Researcher: The site has a tryptophan among helices rich in acidic residues. It belongs to an AraC family transcriptional regulator from Prevotellaceae, and the design is a 65-residue minibinder.

Target: MGLDSEKIDKIESLLDKWCENGGYRDSTVNMPMLSAKLRIPRPELSCYFENYLKSSFRIWLSDIRFKEAQRMLLEECRYSNDTISTECGFSSHAHLYKIFKAKTGYTPGKWRDSVRKKR

Starting binder: MLTRREQLRRLNRELRRAMRAGDRARAEAVFAEVERVMAADPGRPPGLLLLVLFDYRREQLEASQ

The predicted pose of the binder on its target:
Amino acid sequence: MGLDSEKIDKIESLLDKWCENGGYRDSTVNMPMLSAKLRIPRPELSCYFENYLKSSFRIWLSDIRFKEAQRMLLEECRYSNDTISTECGFSSHAHLYKIFKAKTGYTPGKWRDSVRKKR
Amino acid sequence: MLTRREQLRRLNRELRRAMRAGDRARAEAVFAEVERVMAADPGRPPGLLLLVLFDYRREQLEASQ
Repeated sequence: MGLDSEKIDKIESLLDKWCENGGYRDSTVNMPMLSAKLRIPRPELSCYFENYLKSSFRIWLSDIRFKEAQRMLLEECRYSNDTISTECGFSSHAHLYKIFKAKTGYTPGKWRDSVRKKR
Repeated sequence: MLTRREQLRRLNRELRRAMRAGDRARAEAVFAEVERVMAADPGRPPGLLLLVLFDYRREQLEASQ
């Protein structure tokens, strides 16, 4: 029924490399595409996200993109919101703002300011 | 020599084992080590996957009180 430790390690290794190669930047990526690219059968990949992580592919991908957006917002060079949206794979400015509001209660800029005030 | 990324990958596997065993003390010790490794070079971001997985594990551990 579940995934054994060896399979989990393999899936995480492949996902790590996929993230390192910027796979999340493709705003059109879906579960079938990911399954094909990593050569992981769909049932195993679905089981990983849903049963092991207690999440979903879409929620997990949103979390990946959100974490990268946070990193970019804190960079000294002050990326524009358009650049952050494109580089993180958000479909639009509105999508970026919606995710930040949902996860933090702040717009991206306000979130950055709030983090810096706590310093 | 393990890179910072390889160290964090190892810690993720240790965390998984501790949580599956219900060993809360060991899981907390692994989290403390993650924090030390990340603090040792704060200008060098760890991999996105590992950051998200550590967040999920922390939430799972806290929820399992």

Modeller: Structures and outcomes here are all computed, with nothing measured. The binder's first helix offers arginines to target Asp9, Glu12, Asp16 and Glu20, while its third covers Trp60, Asp63, Ile64 and Lys67. Each step mutates the parent, the best binder so far. Contact partners are target residues.

Researcher: What do Asn12→Tyr, Arg13→Tyr and Tyr56→Gln do?

Modeller: The design ranks far lower. Both new tyrosines lie near Tyr52, and binder Arg16 loses its salt bridges to Asp9 and Glu12. Gln56 still hydrogen-bonds to Asp63 but leaves target Leu53.

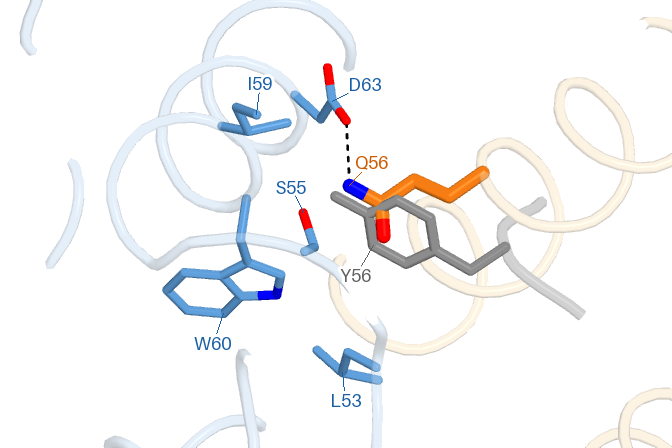
Tyr56→Gln near target Leu53 and Asp63, with the old side chain gray, the new orange and target residues blue. Dashes in these pictures mark polar contacts in a single prediction; a bond that most other predictions lack is treated as absent in the text.

Researcher: Arg13→Lys with Val52→Arg?

Modeller: The modelled interaction gets much weaker. Lys13 still touches Asp9, but Arg52 trades Asp63 and Ile64 for Trp60. A long, charged chain probably fits valine's place poorly.

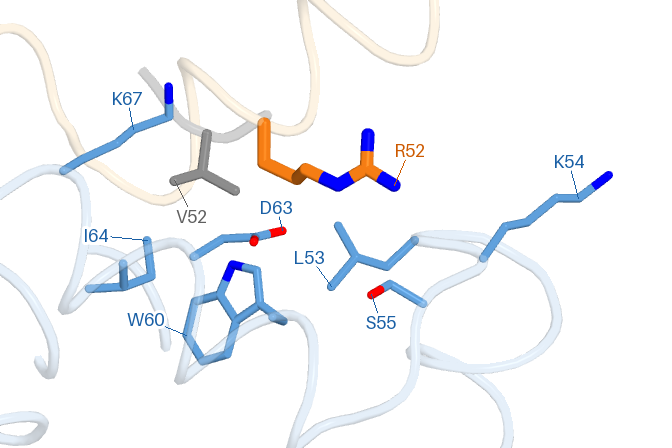
Val52→Arg near target Trp60, Asp63 and Ile64.

Researcher: Pro45→Ser and Leu49→Val?

Modeller: They are predicted to be neutral, so the parent stays. Loop residue 45 hardly touched the target anyway. The shorter Val49 keeps Leu15 and Asp16 but no longer reaches Glu12 or Trp60.

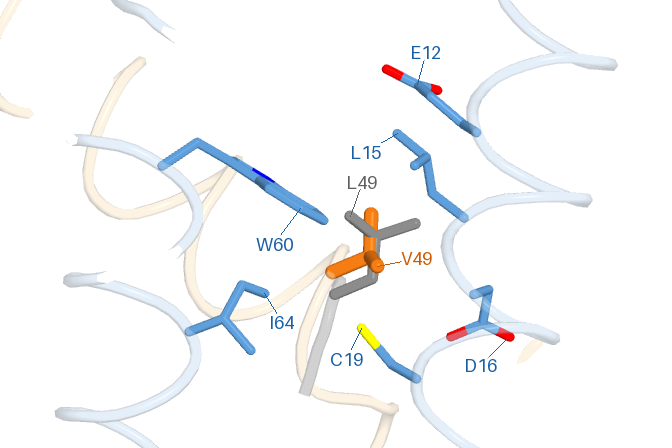
Leu49→Val near target Leu15, Asp16 and Trp60.

Researcher: Arg5→Asn, Arg16→Tyr and Tyr56→His?

Modeller: That ranks lower. Salt bridges at both arginine positions disappear, leaving Asn5 hydrogen-bonded to Asp16 and Tyr16 against Tyr52. His56 swaps Asp63 for target Leu53's backbone. Losing positive charge plausibly hurts on this acidic surface.

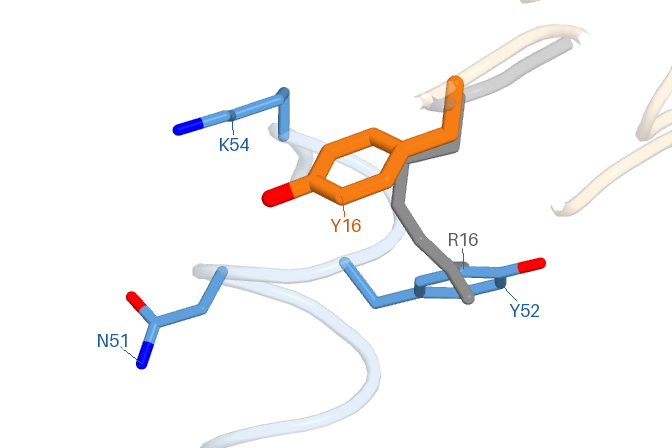
Arg16→Tyr near target Tyr52, with the old binder laid onto the new pose.

Researcher: Leu49→Phe with Leu51→Gln?

Modeller: The modelled interaction gets stronger, and this becomes the parent. Phe49 keeps leucine's partners, including Leu15 and Trp60, and adds Cys19. Gln51 rests against Lys67, which leucine only grazed. The ring may fill the hydrophobic patch better, though either mutation could be responsible.

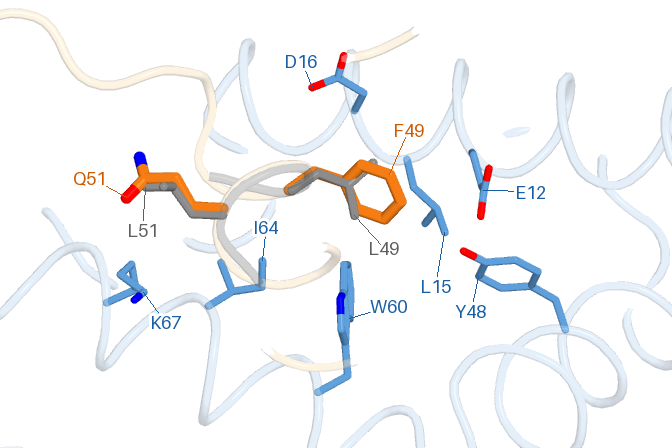
Leu49→Phe and Leu51→Gln near target Leu15, Trp60 and Lys67.

Researcher: Asn12→Tyr, Leu48→Val and Leu50→Glu?

Modeller: The combination ranks higher, and all three carry forward. Val48 gives up Tyr24 and Glu68 for Cys19, and binder Arg5 gains Ser13 and Lys17. Yet Tyr12 loses asparagine's hydrogen bond to Glu12, and Glu50 sits near the like-charged Asp16, so the contacts don't readily explain the gain.

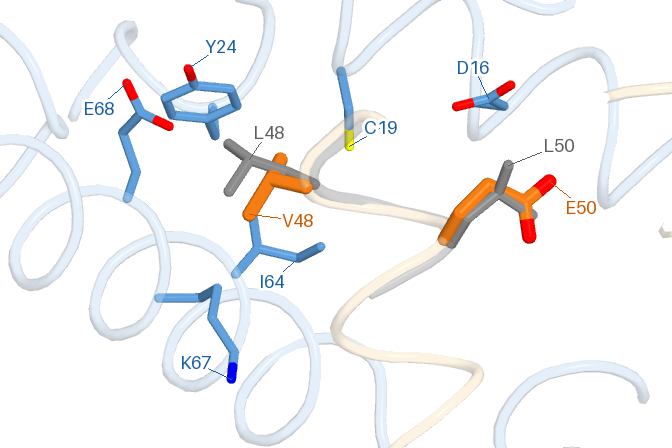
Leu48→Val and Leu50→Glu near target Asp16, Cys19 and Ile64.

Researcher: Arg13→Trp, Arg16→Gln and Phe49→Met?

Modeller: These are predicted to be strongly deleterious. Both arginines paired with Asp9, which their neutral replacements don't. Met49 also lets go of Glu12 and Cys19.

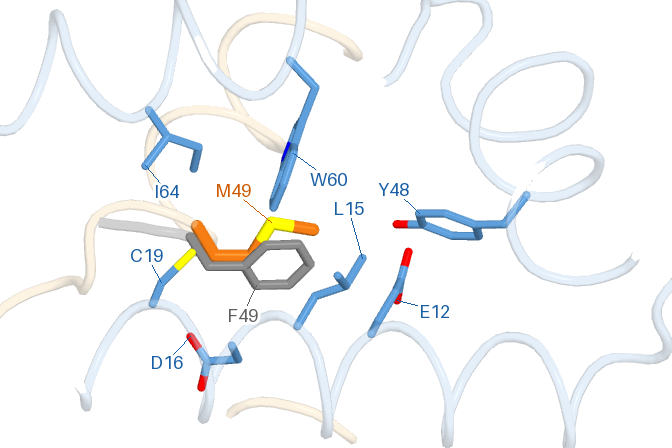
Phe49→Met near target Glu12, Cys19 and Trp60.

Researcher: Arg5→Glu and Gln51→Ser?

Modeller: The result ranks far lower. Ser51 still meets Lys67, but Glu5 makes no lasting contact where arginine bridged Asp16 and Glu20. Repulsion is a likely cause.

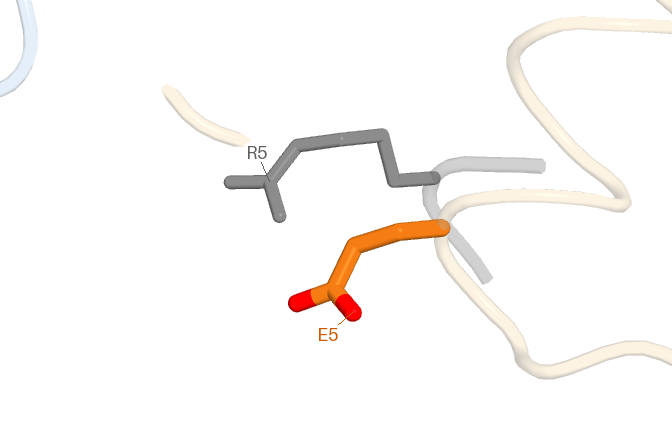
Arg5→Glu, with the old binder laid onto the new pose and no target residue close enough to draw.

Researcher: Val52→Asp, Leu53→Ile and Asp55→Tyr?

Modeller: They rank far lower, and the binder cannot be placed reliably. In the parent, Val52 sits against Asp63, Ile64 and Lys67, Asp55 pairs with Lys67, and Leu53 makes only glancing contact. An acid beside Asp63 and a lost salt bridge could both hurt.

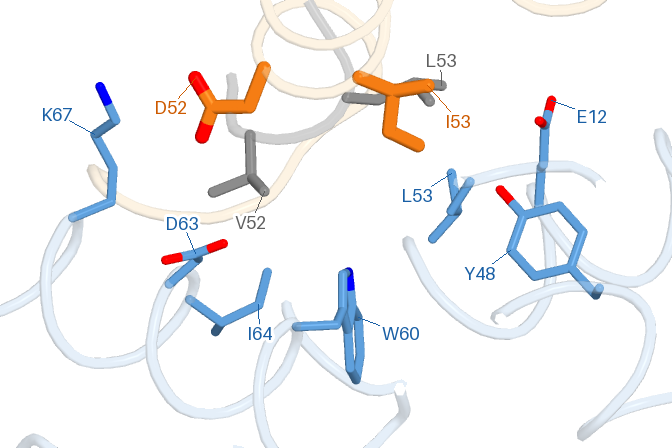
Val52→Asp and Leu53→Ile, laid onto the parent's pose near target Tyr48, Asp63 and Ile64.

Researcher: Arg5→Trp with Gln60→Ile?

Modeller: The pair is predicted to be highly deleterious, again with no trustworthy pose. Tryptophan cannot reproduce Arg5's salt bridges, nor can isoleucine's side chain replace Gln60's hydrogen bond to target Leu53's backbone.

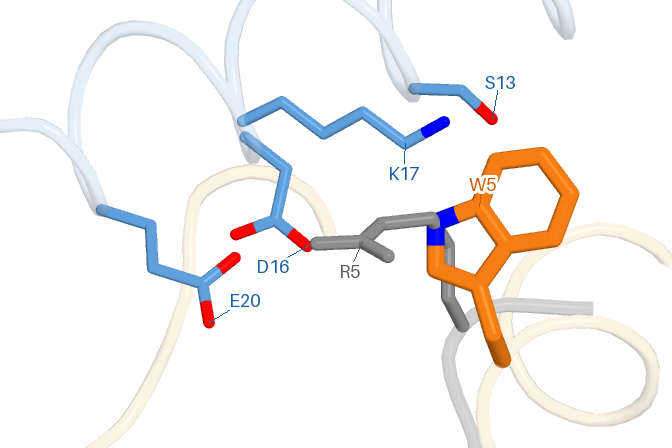
Arg5→Trp, laid onto the parent's pose near target Asp16 and Glu20.

Researcher: Phe49→Pro and Glu50→Asn?

Modeller: The modelled interaction becomes far weaker. Pro49 touches Asp16, Cys19 and Ile64 but abandons Leu15 and Trp60, and proline may strain the helix. Asn50 removes the like charge near Asp16 without rescuing the design.

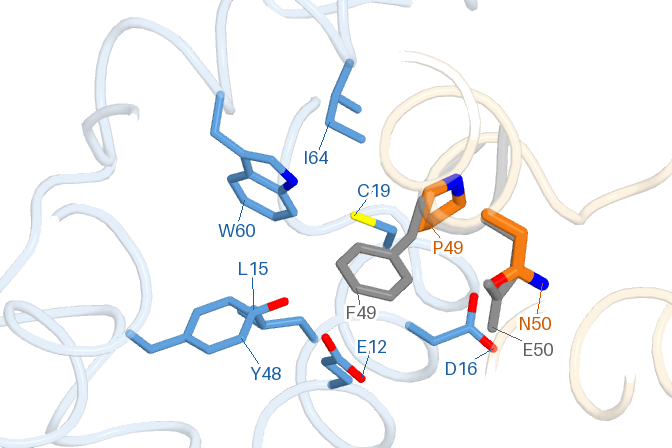
Phe49→Pro and Glu50→Asn near target Leu15, Asp16 and Trp60.

Researcher: Glu50→Met and Tyr56→Phe?

Modeller: This ranks well below the parent. Without a hydroxyl, Phe56 loses the hydrogen bonds to Ser55 and Asp63, and it also leaves Trp60. Met50 only brushes Asp16. Either change could matter.

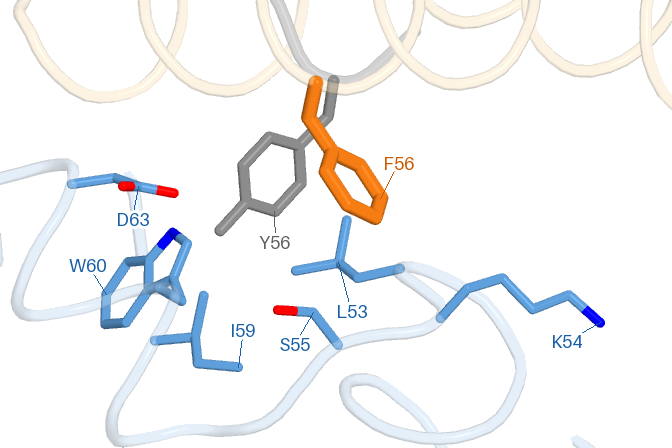
Tyr56→Phe near target Ser55, Trp60 and Asp63.

Researcher: Arg13→Lys with Leu53→Ser?

Modeller: The modelled interaction gets weaker. Lys13 hydrogen-bonds to Ser5 but drops the Asp9 salt bridge, so charge alone may not substitute for arginine. Ser53 loses leucine's light contacts.

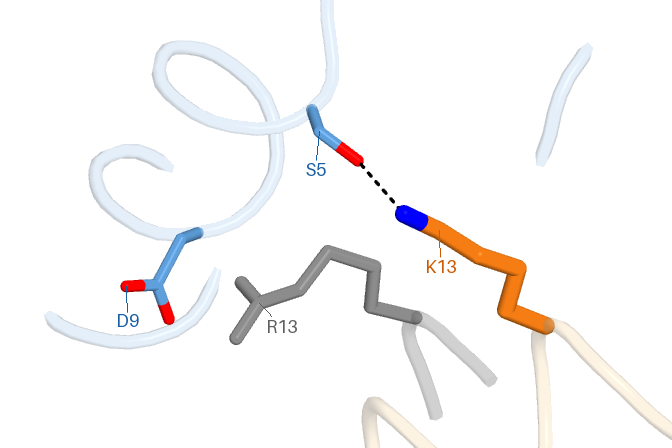
Arg13→Lys near target Ser5 and Asp9.

Researcher: Arg13→Trp, Phe49→Tyr and Asp55→Tyr?

Modeller: Together they rank much lower, and the pose moves. Tyr49 keeps phenylalanine's partners and adds a hydrogen bond to Tyr48. However, Trp13 lies against Ser5 and Ile8 instead of pairing with Asp9, and Tyr55 forfeits the Lys67 salt bridge.

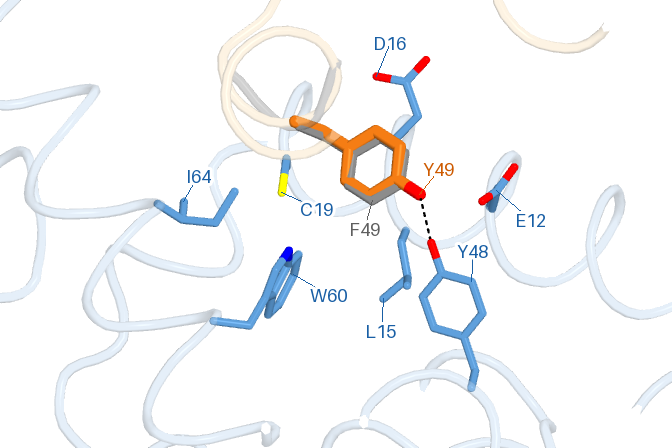
Phe49→Tyr near target Leu15, Tyr48 and Trp60.

Researcher: Val48→Pro, Asp55→Glu and Tyr56→Arg?

Modeller: The ranking is essentially unchanged, and the parent stays. Glu55 preserves the Lys67 salt bridge, while Pro48 retains only Ile64 and Arg56 only target Leu53. Tyr56's hydrogen bonds therefore seem dispensable, at least in this combination.

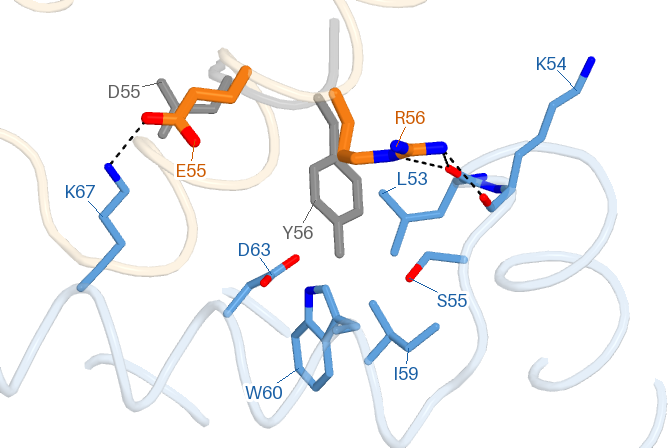
Tyr56→Arg and Asp55→Glu near target Leu53, Asp63 and Lys67.

Researcher: Val48→Asn, Phe49→Pro and Glu50→Asn?

Modeller: They are predicted to be severely deleterious, leaving the pose uncertain. The last two already fared badly together, and Asn48 adds a polar group where valine met Cys19 and Ile64.

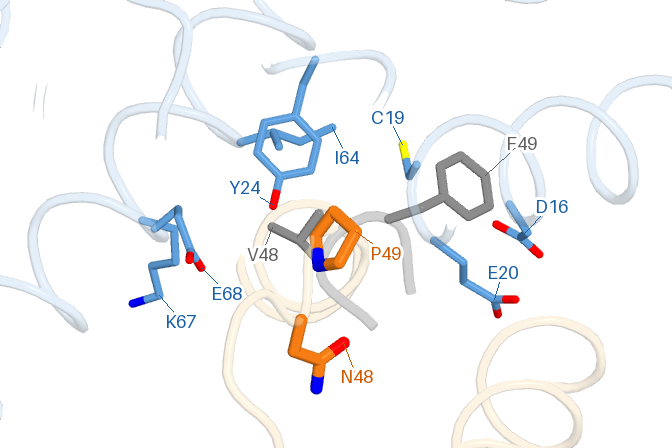
Phe49→Pro and Val48→Asn near target Cys19 and Ile64.

Researcher: Phe49→Tyr and Gln51→Glu?

Modeller: The modelled interaction gets much weaker. Tyr49 keeps the ring's contacts and Glu51 gains a salt bridge to Lys67, although binder Arg5 slips from Ser13 and Lys17. Burying a hydroxyl might be costly, but the contacts leave the drop largely unexplained.

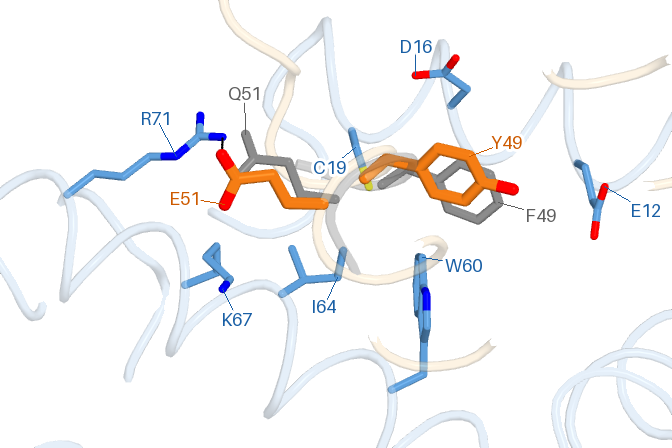
Phe49→Tyr and Gln51→Glu near target Trp60 and Lys67.

Researcher: Glu50→Lys and Gln51→Glu?

Modeller: That ranks far lower. The charges look complementary, but Lys50 hardly reaches Asp16 and Glu51 only skims Lys67, where glutamine sat against it. Neither forms a salt bridge.

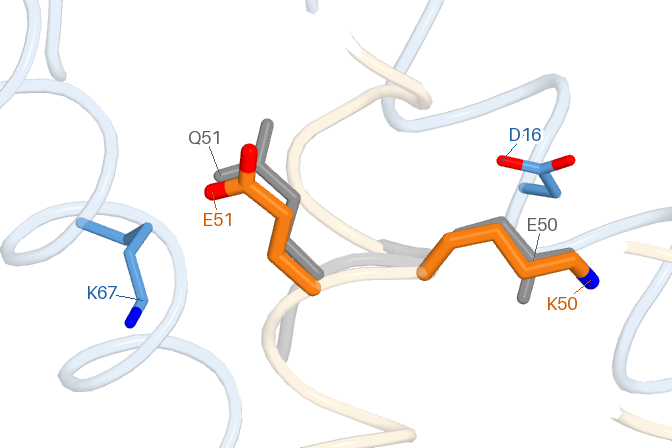
Glu50→Lys and Gln51→Glu near target Asp16 and Lys67.

Researcher: Which design is best overall?

Modeller: The one carrying Asn12→Tyr, Leu48→Val, Leu49→Phe, Leu50→Glu and Leu51→Gln. It ranks far higher than the start, with a confidently predicted interface.

Final binder: MLTRREQLRRLYRELRRAMRAGDRARAEAVFAEVERVMAADPGRPPGVFEQVLFDYRREQLEASQ

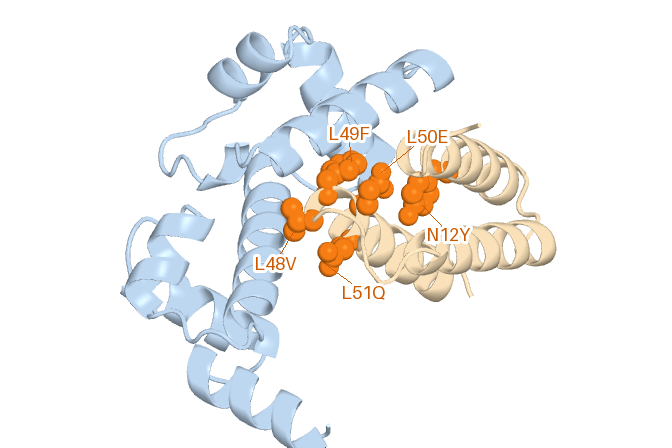
The final complex, target pale blue and binder pale orange, with side chains changed from the start as orange spheres.

Researcher: What does this target want from a binder?

Modeller: The predictions favor arginines at binder positions 5, 9, 13 and 16, facing target Asp9, Glu12, Asp16 and Glu20. On the third helix they favor Phe49 against Leu15, Cys19 and Trp60, flanked by small hydrophobic residues at 48 and 52 over Ile64. Target Lys67 suits Gln51 and an acid at 55. Tyr56 and Gln60 supply hydrogen bonds, though arginine at 56 was tolerated, and Glu50 is worth keeping despite its unclear role.

Mutations came in groups, so individual credit is inferred. With that caution, the predictions argue against replacing those first-helix arginines, putting charge at 52, or using proline or tyrosine at 49, tyrosine at 55 or glutamate at 51.